The target was thioredoxin reductase from Clostridia, a flavoenzyme that keeps thioredoxin reduced, and the sequence used may cover only one domain of it. The binding site combined a stretch of β-strands bearing exposed hydrophobic side chains with neighboring loops and short helical segments.

Target sequence: MTDIVIIGGGPAGISAALTAAQRGKTSVIITSAPEDSLLWKAEKIDNYPGLPGITGKDLIAVLTKHAEGVGVKFIRGKALSIIPMGNRFGVSVGMDFVDCGAVILATGVARGKAFPGEKEFLGAGVSYCATCDGMLYREKNIAVIGLSAEAPEEAEFLRSIGCNVEYFDGKRAKKYEIKGAERVESLTADGESYPVDGVFILRAGVAPDTLLPGLETDKGHIRADAEMATNIPGVFAAGDCIGAPYQVPKAAGEGNIAGISAARYVESRAGE

The binder was a nanobody of 112 residues. Both chains are numbered sequentially, so no antibody numbering scheme applies.

Starting design: EVQLVESGGGLVQAGGSLRLSCVASGILLELTATAWYRQPPGNERDWVATIHRPYLSYADSVKGRFTVSRDNAKNTLYLQMNSLEPEDTATYYCWDHAKNIWGQGTLVTVSS

The two are predicted to dock like this:
């Protein structure tokens, strides 16, 4: 049993986990490849007190080592759903399922809108998880839209289990539309049609309001109050995902607040 | 196009059993998280049970009495309810996470 699940392993998520640990709460950070983050790409960070001139890569390493040192657990993977279960939550990641008392969303900057047909065919030919769904497409034609550092490896996994994979990335095409009747029948990529039985859209993460239906957003940002609480009790958000400014100290500060609020929520529900 | 249709509700005496069904179309239940909820008369909708790839979870009030299962070939979710109590009286709903949709509900009445 985990007290708090944190989605995102950047400054907000790690700050939240450290704060939860100080309050005696257990946590698990679910995070994708750090290469997919804007922080990883930063060549110099001069506004984080105590670590002048640190690179984004080195900052992630320092923060991660700190969290591991206090017993924070990490799952390398993509959170796929947050499922309310009474006064608790279940968070799916790949084939795993984590039961927890509260969730903190530290998912970073919004990744843009769903493609035409994406939401319509989710569960009917559109998939976000190669390991979860790939076996249904053995010997079938599928498209993979690779939008993350791990996407090429996931596409190769799909090939290895017998899927006929057509791979697309931003170098190959920019505009996609998923088409079909009851199920996916084709992908249009920059105007060219590809007959397929399924489309895997492999981003670094799933959009927060897809992870958790009913989560309020405003212009792509999660709406949160001064305590980092969202509209859903037991769900908190911190850092870039709630809007500007997009800076490491702001993210760390909001992560601290979210950690306090989530810990209090778990304490208030103890004995239920 | 996407639909969840519950059935199997009815009147039953305390201590009895019922089996509820939820037939899905437009989604594959084996690829999504699905759940049973119930709404007692005059009350809020309460979570009952969830199934998601081999994981099963139950509300404390139904553990040991209710069993959720899925038939992938029929794309149907089941709730087996045993040792029913008057407090189990509610409209029971099937819910799918991927589409965030509800069925119409099926009424279960447990008489003393």
């Amino acid at each position: 049993m985990t007290d708090i699940v944190i989605i995102g392993g950047g400054p907000a998520g790690i700050s939240a986990a450290l704060t939860a640990a100080q309050r005696g709460k257990t946590s698990v950070i679910i995070t994708s490849a750090p290469e997919d983050s804007l922080l990883w790409k930063a060549e110099k960070i001069d506004n984080y007190p105590g670590l002048p001139g640190i690179t984004g890569k080195d900052l992630i390493a320092v923060l991660t080592k700190h969290a591991e040192g206090v017993g924070v657990k990490f799952i390398r993977g993509k959170a796929l759903s947050i499922i309310p279960m009474g006064n608790r939550f279940g968070v799916s990641v790949g084939m795993d399922f984590v039961d927890c008392g509260a969730v903190i969303l530290a998912t970073g900057v919004a990744r843009g809108k769903a493609f035409p047909g994406e939401k319509e065919f989710l569960g009917a030919g559109v998939s976000y998880c190669a390991t979860c769904d790939g076996m249904l497409y053995r010997e079938k034609n599928i498209a993979v839209i690779g939008l993350s550092a791990e996407a090429p490896e996931e596409a190769e996994f799909l090939r290895s289990i017998g899927c006929n994979v057509e791979y697309f990335d931003g170098k190959r095409a920019k505009k996609y539309e998923i088409k079909g009747a009851e199920r996916v029948e084709s992908l249009t990529a920059d105007g060219e049609s590809y007959p397929v039985d399924g489309v895997f859209i492999l981003r670094a993460g799933v959009a927060p309001d897809t992870l958790l239906p009913g989560l309020e957003t405003d212009k792509g940002h999660i709406r949160a109050d001064a305590e980092m609480a969202t509209n859903i009790p037991g769900v908190f958000a911190a850092g870039d995902c709630i809007g500007a400014p997009y800076q490491v100290p702001k993210a760390a500060g909001e992560g601290n607040i979210a950690g306090i609020s989530a810990a209090r929520y778990v304490e208030s529900r103890a004995g239920e | 196009e996407v639909q969840l249709v519950e059935s199997g509700g009815g009147l039953v005496q305390a201590g009895g059993s019922l089996r509820l069904s939820c037939v899905a179309s437009g989604i594959l239940l084996e690829l999504t998280a699905t759940a049973w909820y119930r709404q007692p008369p005059g009350n809020e909708r309460d979570w009952v049970a969830t199934i998601h790839r081999p994981y099963l979870s139950y509300a404390d009030s139904v553990k040991g009495r209710f069993t959720v299962s899925r038939d992938n070939a029929k794309n149907t979710l089941y709730l087996q309810m045993n040792s029913l109590e008057p407090e189990d009286t509610a409209t029971y709903y099937c819910w799918d996470h991927a589409k965030n949709i509800w069925g119409q509900g099926t009424l279960v009445t447990v008489s003393s």

All structures and binding effects described here were computed, and however plausible, they remain predictions. Each variant was made from the working design, the best one up to that point, and compared with it.

At the start, the nanobody's CDR1 lay against target Gly123, Asp133 and Leu136. CDR2 and nearby framework residues covered target Met85, Met95 and Phe97. CDR3 rested on target Ile83 and Pro213 and formed hydrogen bonds with the target's backbone.

The first variant combined Leu28Met in CDR1 with Thr50Ile in CDR2 and was predicted to bind about as well as the starting design. Met28 kept the backbone-to-backbone hydrogen bond to target Gly123 and added packing on Ala124. Ile50 settled against target Ile83, which threonine had only grazed, but binder Ala33 lost its contact there. Gains and losses may have cancelled, and neither change was kept.

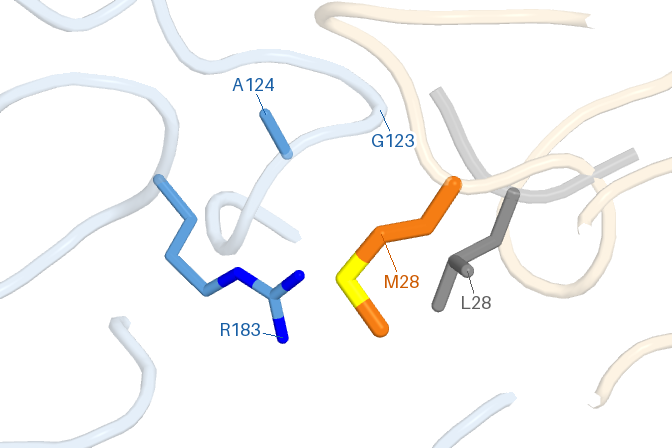
Leu28Met beside target Gly123, Ala124 and Arg183, with the old side chain in gray, the new one in orange and target residues in blue. Dashes in these pictures mark polar contacts in a single prediction; the discussion ignores those that don't recur across predictions.

Leu31Asn in CDR1, together with Asn100Val in CDR3, was predicted to diminish binding greatly. Leucine had packed on target Asp133 and Leu136, whereas the polar asparagine hardly reached them. Val100 lay on target Pro213 just as asparagine had. The lost packing made position 31 the likelier cause, although the changes were not separated. Both were dropped.

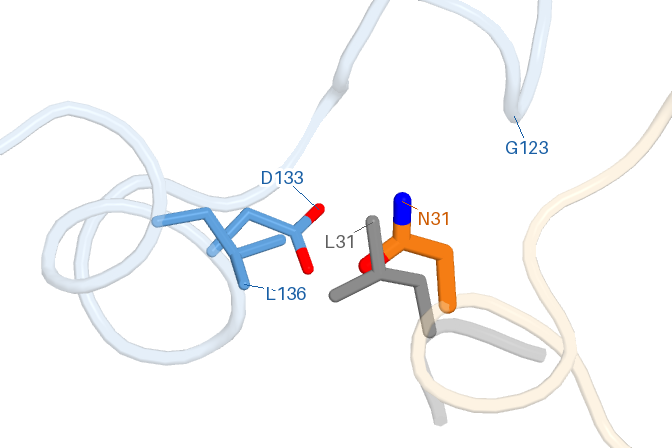
Leu31Asn with target Gly123, Asp133 and Leu136.

With Gly26Lys and Leu28Phe, both in CDR1, predicted binding stayed roughly level. Gly26 had brushed target Ala124, and lysine found no lasting partner. Phe28 lost the backbone hydrogen bond to target Gly123, while binder Glu30 picked up contacts with Gly123 and Asp133. The loop appeared to exchange one set of contacts for another, and the starting design stayed in place.

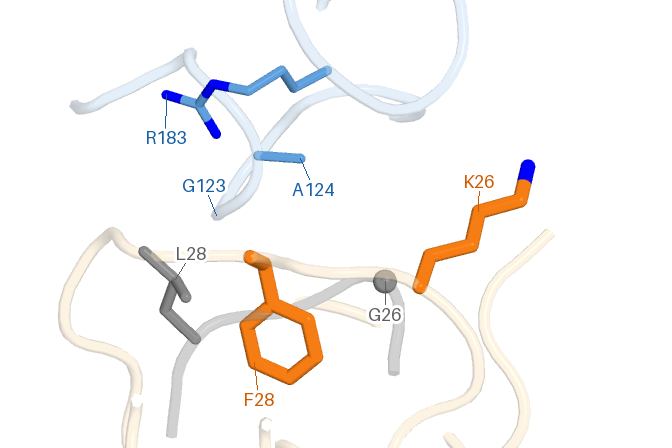
Leu28Phe and Gly26Lys near target Gly123, Ala124 and Arg183.

Glu30Gln, also in CDR1, was predicted to boost binding. Glutamate had made only glancing contact with target Leu136, but glutamine packed against it, and binder His52 gained a hydrogen bond to target Ser92. A neutral amide probably sat more comfortably than a carboxylate beside a leucine and near the acidic target Asp133. This variant became the working design.

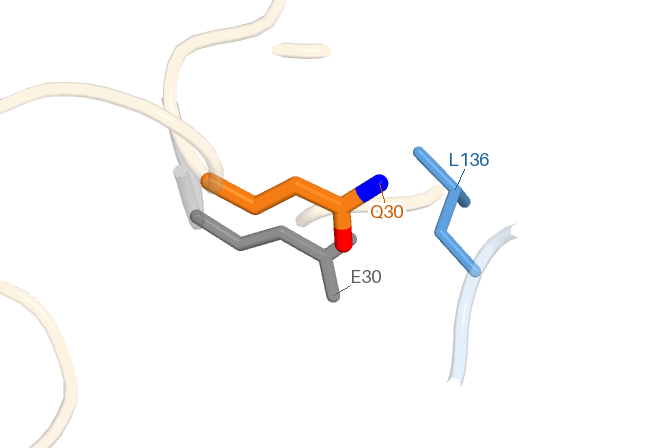
Glu30Gln next to target Leu136.

The CDR1 change Ile27Arg was expected to give a weaker binder. Isoleucine had packed on target Gly123. Arginine instead reached Ala124 and Glu182 and hydrogen bonded to the backbone of Ala181 and Glu182. Meanwhile, binder Leu28 lost its hydrogen bond to target Gly123, suggesting that the new contacts came at the cost of the loop's seating. Ile27 was retained.

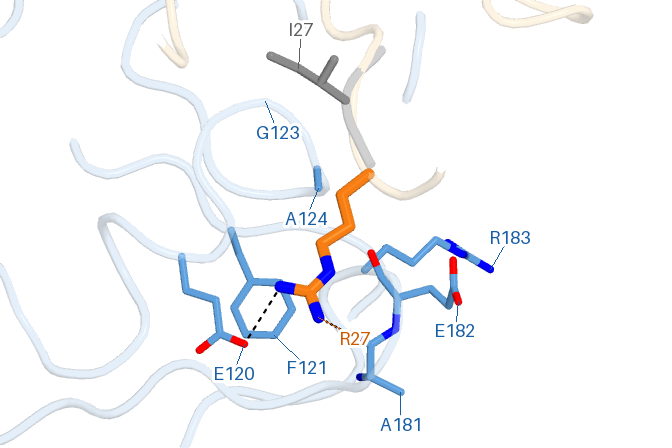
Ile27Arg among target Gly123, Ala124, Ala181 and Glu182.

Ala33Leu, at the end of CDR1, was predicted to destabilize the complex. Both residues packed on target Ile83, but with leucine present, binder His52 lost its contacts with target Ile83 and Ser92. The larger side chain probably crowded a space that a methyl group already filled adequately, and alanine stayed.

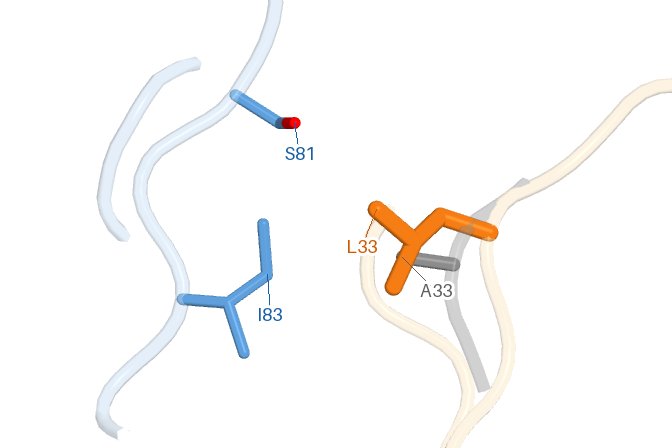
Ala33Leu with target Ser81 and Ile83.

Leu28Val left predicted binding essentially unchanged. Like leucine in the working design, valine hydrogen bonded to target Gly123 and packed on Arg183. Because that bond used main-chain atoms, a shorter side chain could preserve it. The change was not adopted.

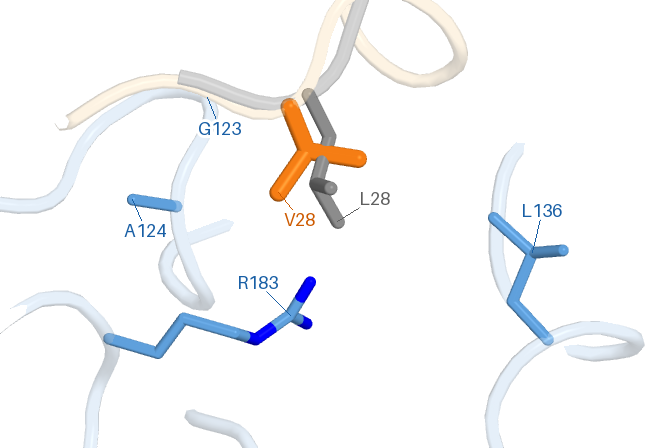
Leu28Val near target Gly123, Ala124 and Arg183.

A variant carrying Ser57Val in CDR2 and His97Thr in CDR3 was predicted to bind far worse. Val57 kept serine's contact with target Met85 and added one with target Phe97. Histidine had packed on target Ser81, Ile83 and Pro213 and hydrogen bonded to the backbone of Ile82 and Leu211, while the short threonine merely skimmed Pro213. That loss was the more plausible cause, and the pair was discarded.

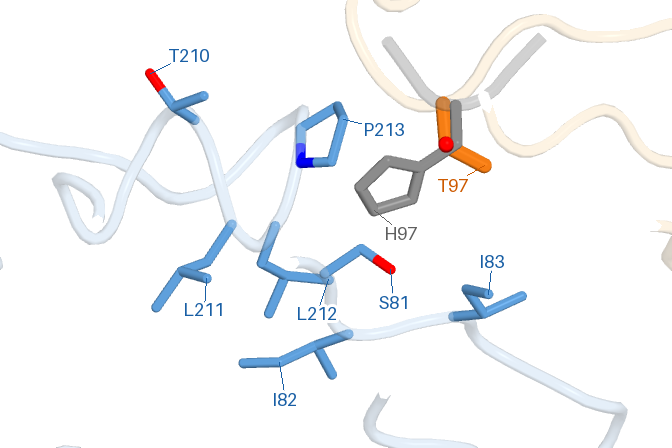
His97Thr with target Ser81, Ile82, Ile83, Leu211 and Pro213.

Gly26Tyr was predicted to diminish binding sharply. Glycine had lain at the fringe of target Ala124 and Glu182, and tyrosine made no stable contact. Nearby, binder Leu28 lost its hold on target Gly123 and Arg183. The bulky ring may have displaced CDR1. However, the earlier Lys26 variant had lost the same hydrogen bond without a predicted penalty, so the contacts did not fully explain the drop. Gly26 remained.

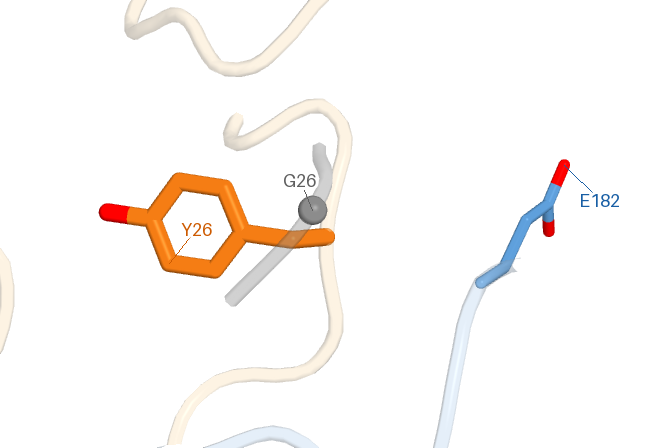
Gly26Tyr and target Glu182.

Pro54Lys in CDR2 was predicted to stabilize the complex. Neither residue touched the target consistently. The adjacent binder Tyr55 gained packing on target Met85 but lost its hydrogen bond to the backbone of Met95, and the bond between binder His52 and target Ser92 disappeared. These contacts did not account for the gain, though removing proline's constraint may have relaxed the loop. Lys54 joined Gln30 in the working design.

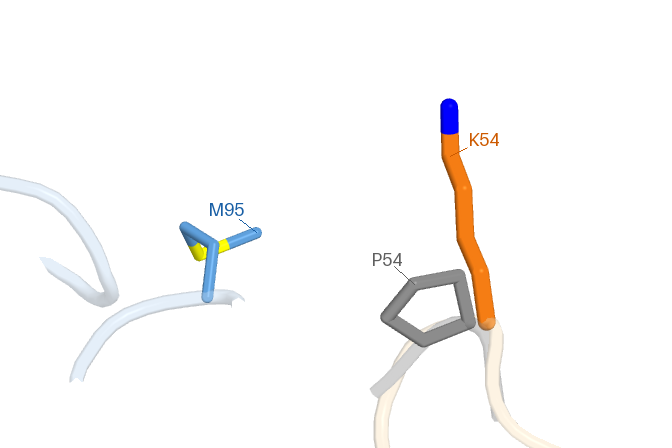
Pro54Lys near target Met95.

Changing Tyr55Leu and Ser57Asn together in CDR2 gave a variant expected to be a weaker binder. Tyrosine had spanned target Met85 and Phe97, whereas leucine reached only Phe97. Asn57 touched both, where serine had touched Met85, but binder His52 came away from target Phe97. A broad aromatic ring may have suited this hydrophobic surface better, though neither change was tried alone. Both were set aside.

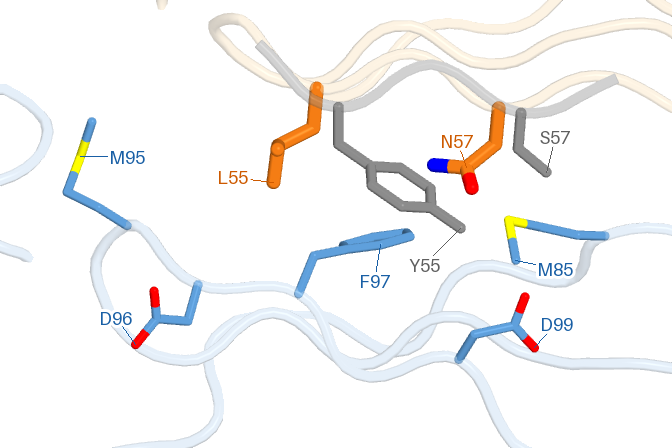
Tyr55Leu and Ser57Asn with target Met85, Met95, Asp96 and Phe97.

His97Phe in CDR3 was predicted to bind worse. The new ring packed broadly, on target Ser81, Ile82, Ile83, Pro84 and Pro213. Lacking histidine's ring nitrogens, however, it could not maintain the hydrogen bonds to the backbone of target Ile82 and Leu211. Extra packing apparently did not make up for them, and histidine was kept.

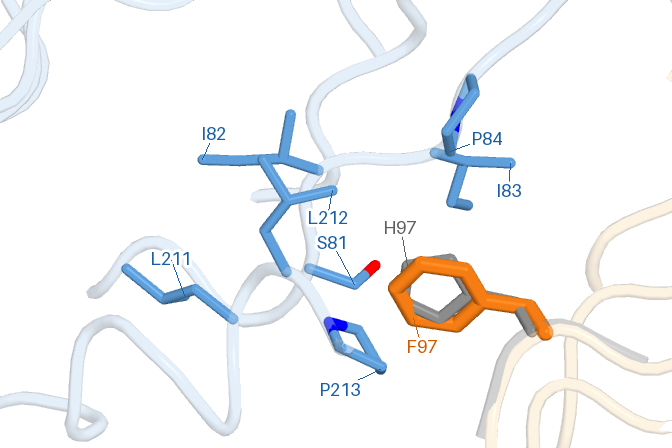
His97Phe among target Ser81, Ile82, Ile83, Pro84, Leu211 and Pro213.

Leu28Phe on its own was predicted neither to boost nor to diminish binding appreciably. This time phenylalanine preserved the backbone hydrogen bond to target Gly123, and it added packing on Ala124. Position 28 seemed to accept hydrophobic side chains of quite different sizes. The working design did not change.

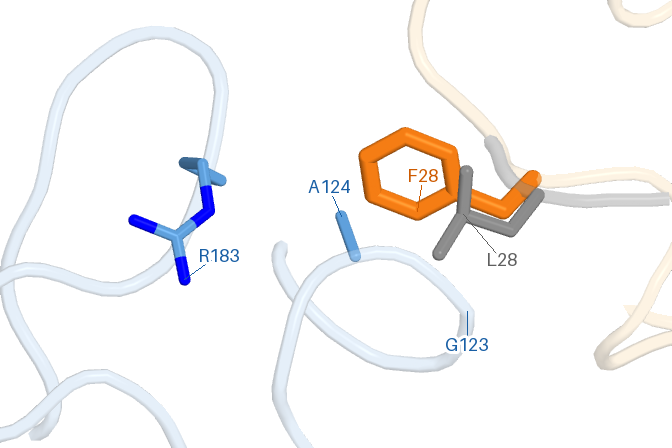
Leu28Phe beside target Gly123, Ala124 and Arg183.

His97Leu was predicted to destabilize the complex. Of histidine's contacts, leucine retained only the packing on target Pro213. Threonine, phenylalanine and leucine had now all failed to reproduce the hydrogen bonds to the target's backbone, which suggested that this position needed both reach and polar atoms. His97 was again retained.

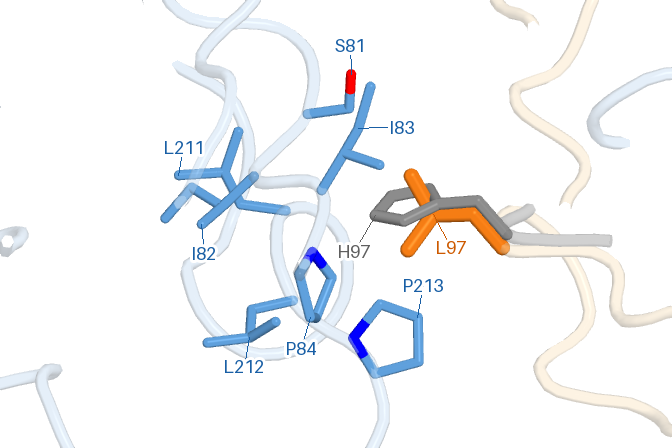
His97Leu with target Ile82, Ile83, Leu211 and Pro213.

The CDR1 pair Leu28Ile and Leu31Met was expected to make a stronger binder. Ile28 kept the hydrogen bond to target Gly123 and added packing on Ala124 and Arg183. Met31 kept leucine's contacts with target Gly123, Asp133 and Leu136 and extended to Gly125 and Ser127. In CDR2, Tyr55 regained its hydrogen bond to target Met95. Methionine's long, flexible chain plausibly fitted this surface more fully, but the gain could only be credited to the pair. Both changes entered the working design.

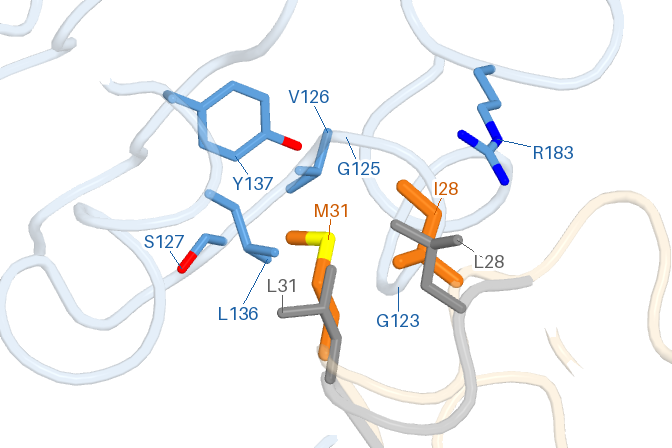
Leu31Met and Leu28Ile with target Gly123, Gly125, Ser127, Leu136 and Arg183.

Ile28Val combined with Met31Asp was predicted to bind much worse. Aspartate gave up methionine's packing and placed a negative charge close to target Asp133. Val28 lost the contacts isoleucine had made, and binder Gln30 came off target Leu136. Since valine at 28 had been tolerated earlier, charge repulsion and lost packing at 31 were the likelier causes. Neither change was kept.

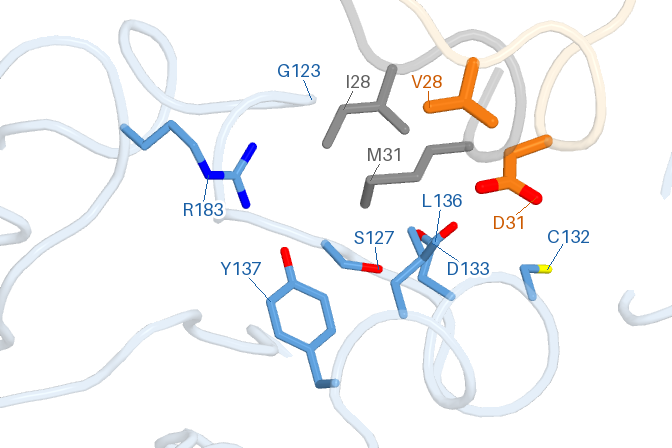
Met31Asp and Ile28Val with target Gly123, Asp133, Leu136 and Arg183.

The best design overall carried Leu28Ile, Glu30Gln, Leu31Met and Pro54Lys. It was predicted to bind far better than the starting design, and its interface was modelled with confidence.

Final design: EVQLVESGGGLVQAGGSLRLSCVASGIILQMTATAWYRQPPGNERDWVATIHRKYLSYADSVKGRFTVSRDNAKNTLYLQMNSLEPEDTATYYCWDHAKNIWGQGTLVTVSS

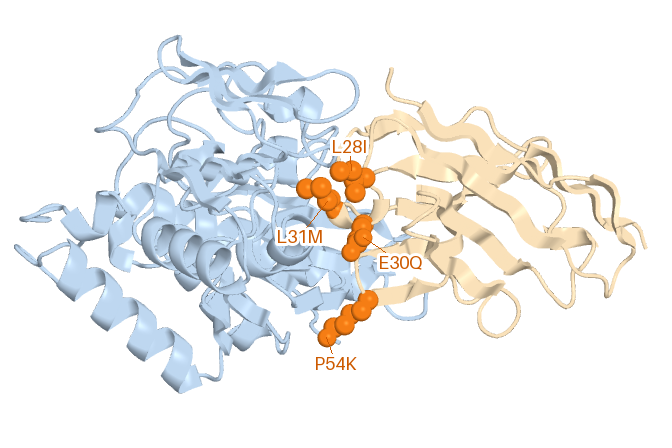
The whole final complex, with the target in pale blue, the binder in pale orange and the side chains that differ from the start as orange spheres.

Taken together, the predictions favored an interface carried by all three CDRs. In CDR3, they favored histidine at binder position 97, where its ring could pack between target Ile83 and Pro213 while hydrogen bonding to the backbone. In CDR1, they favored a long hydrophobic side chain at 31 and neutral glutamine at 30, both against target Leu136. Position 28 accepted varied hydrophobic residues and usually bonded to target Gly123 through its main chain. In CDR2, they favored lysine over proline at 54 and, less certainly, tyrosine at 55 with serine at 57 over target Met85 and Phe97.

The changes to avoid, on these predictions, were short polar or acidic residues at binder position 31 near target Asp133, purely hydrophobic or short replacements for His97, added bulk at 33, arginine at 27 and tyrosine at 26.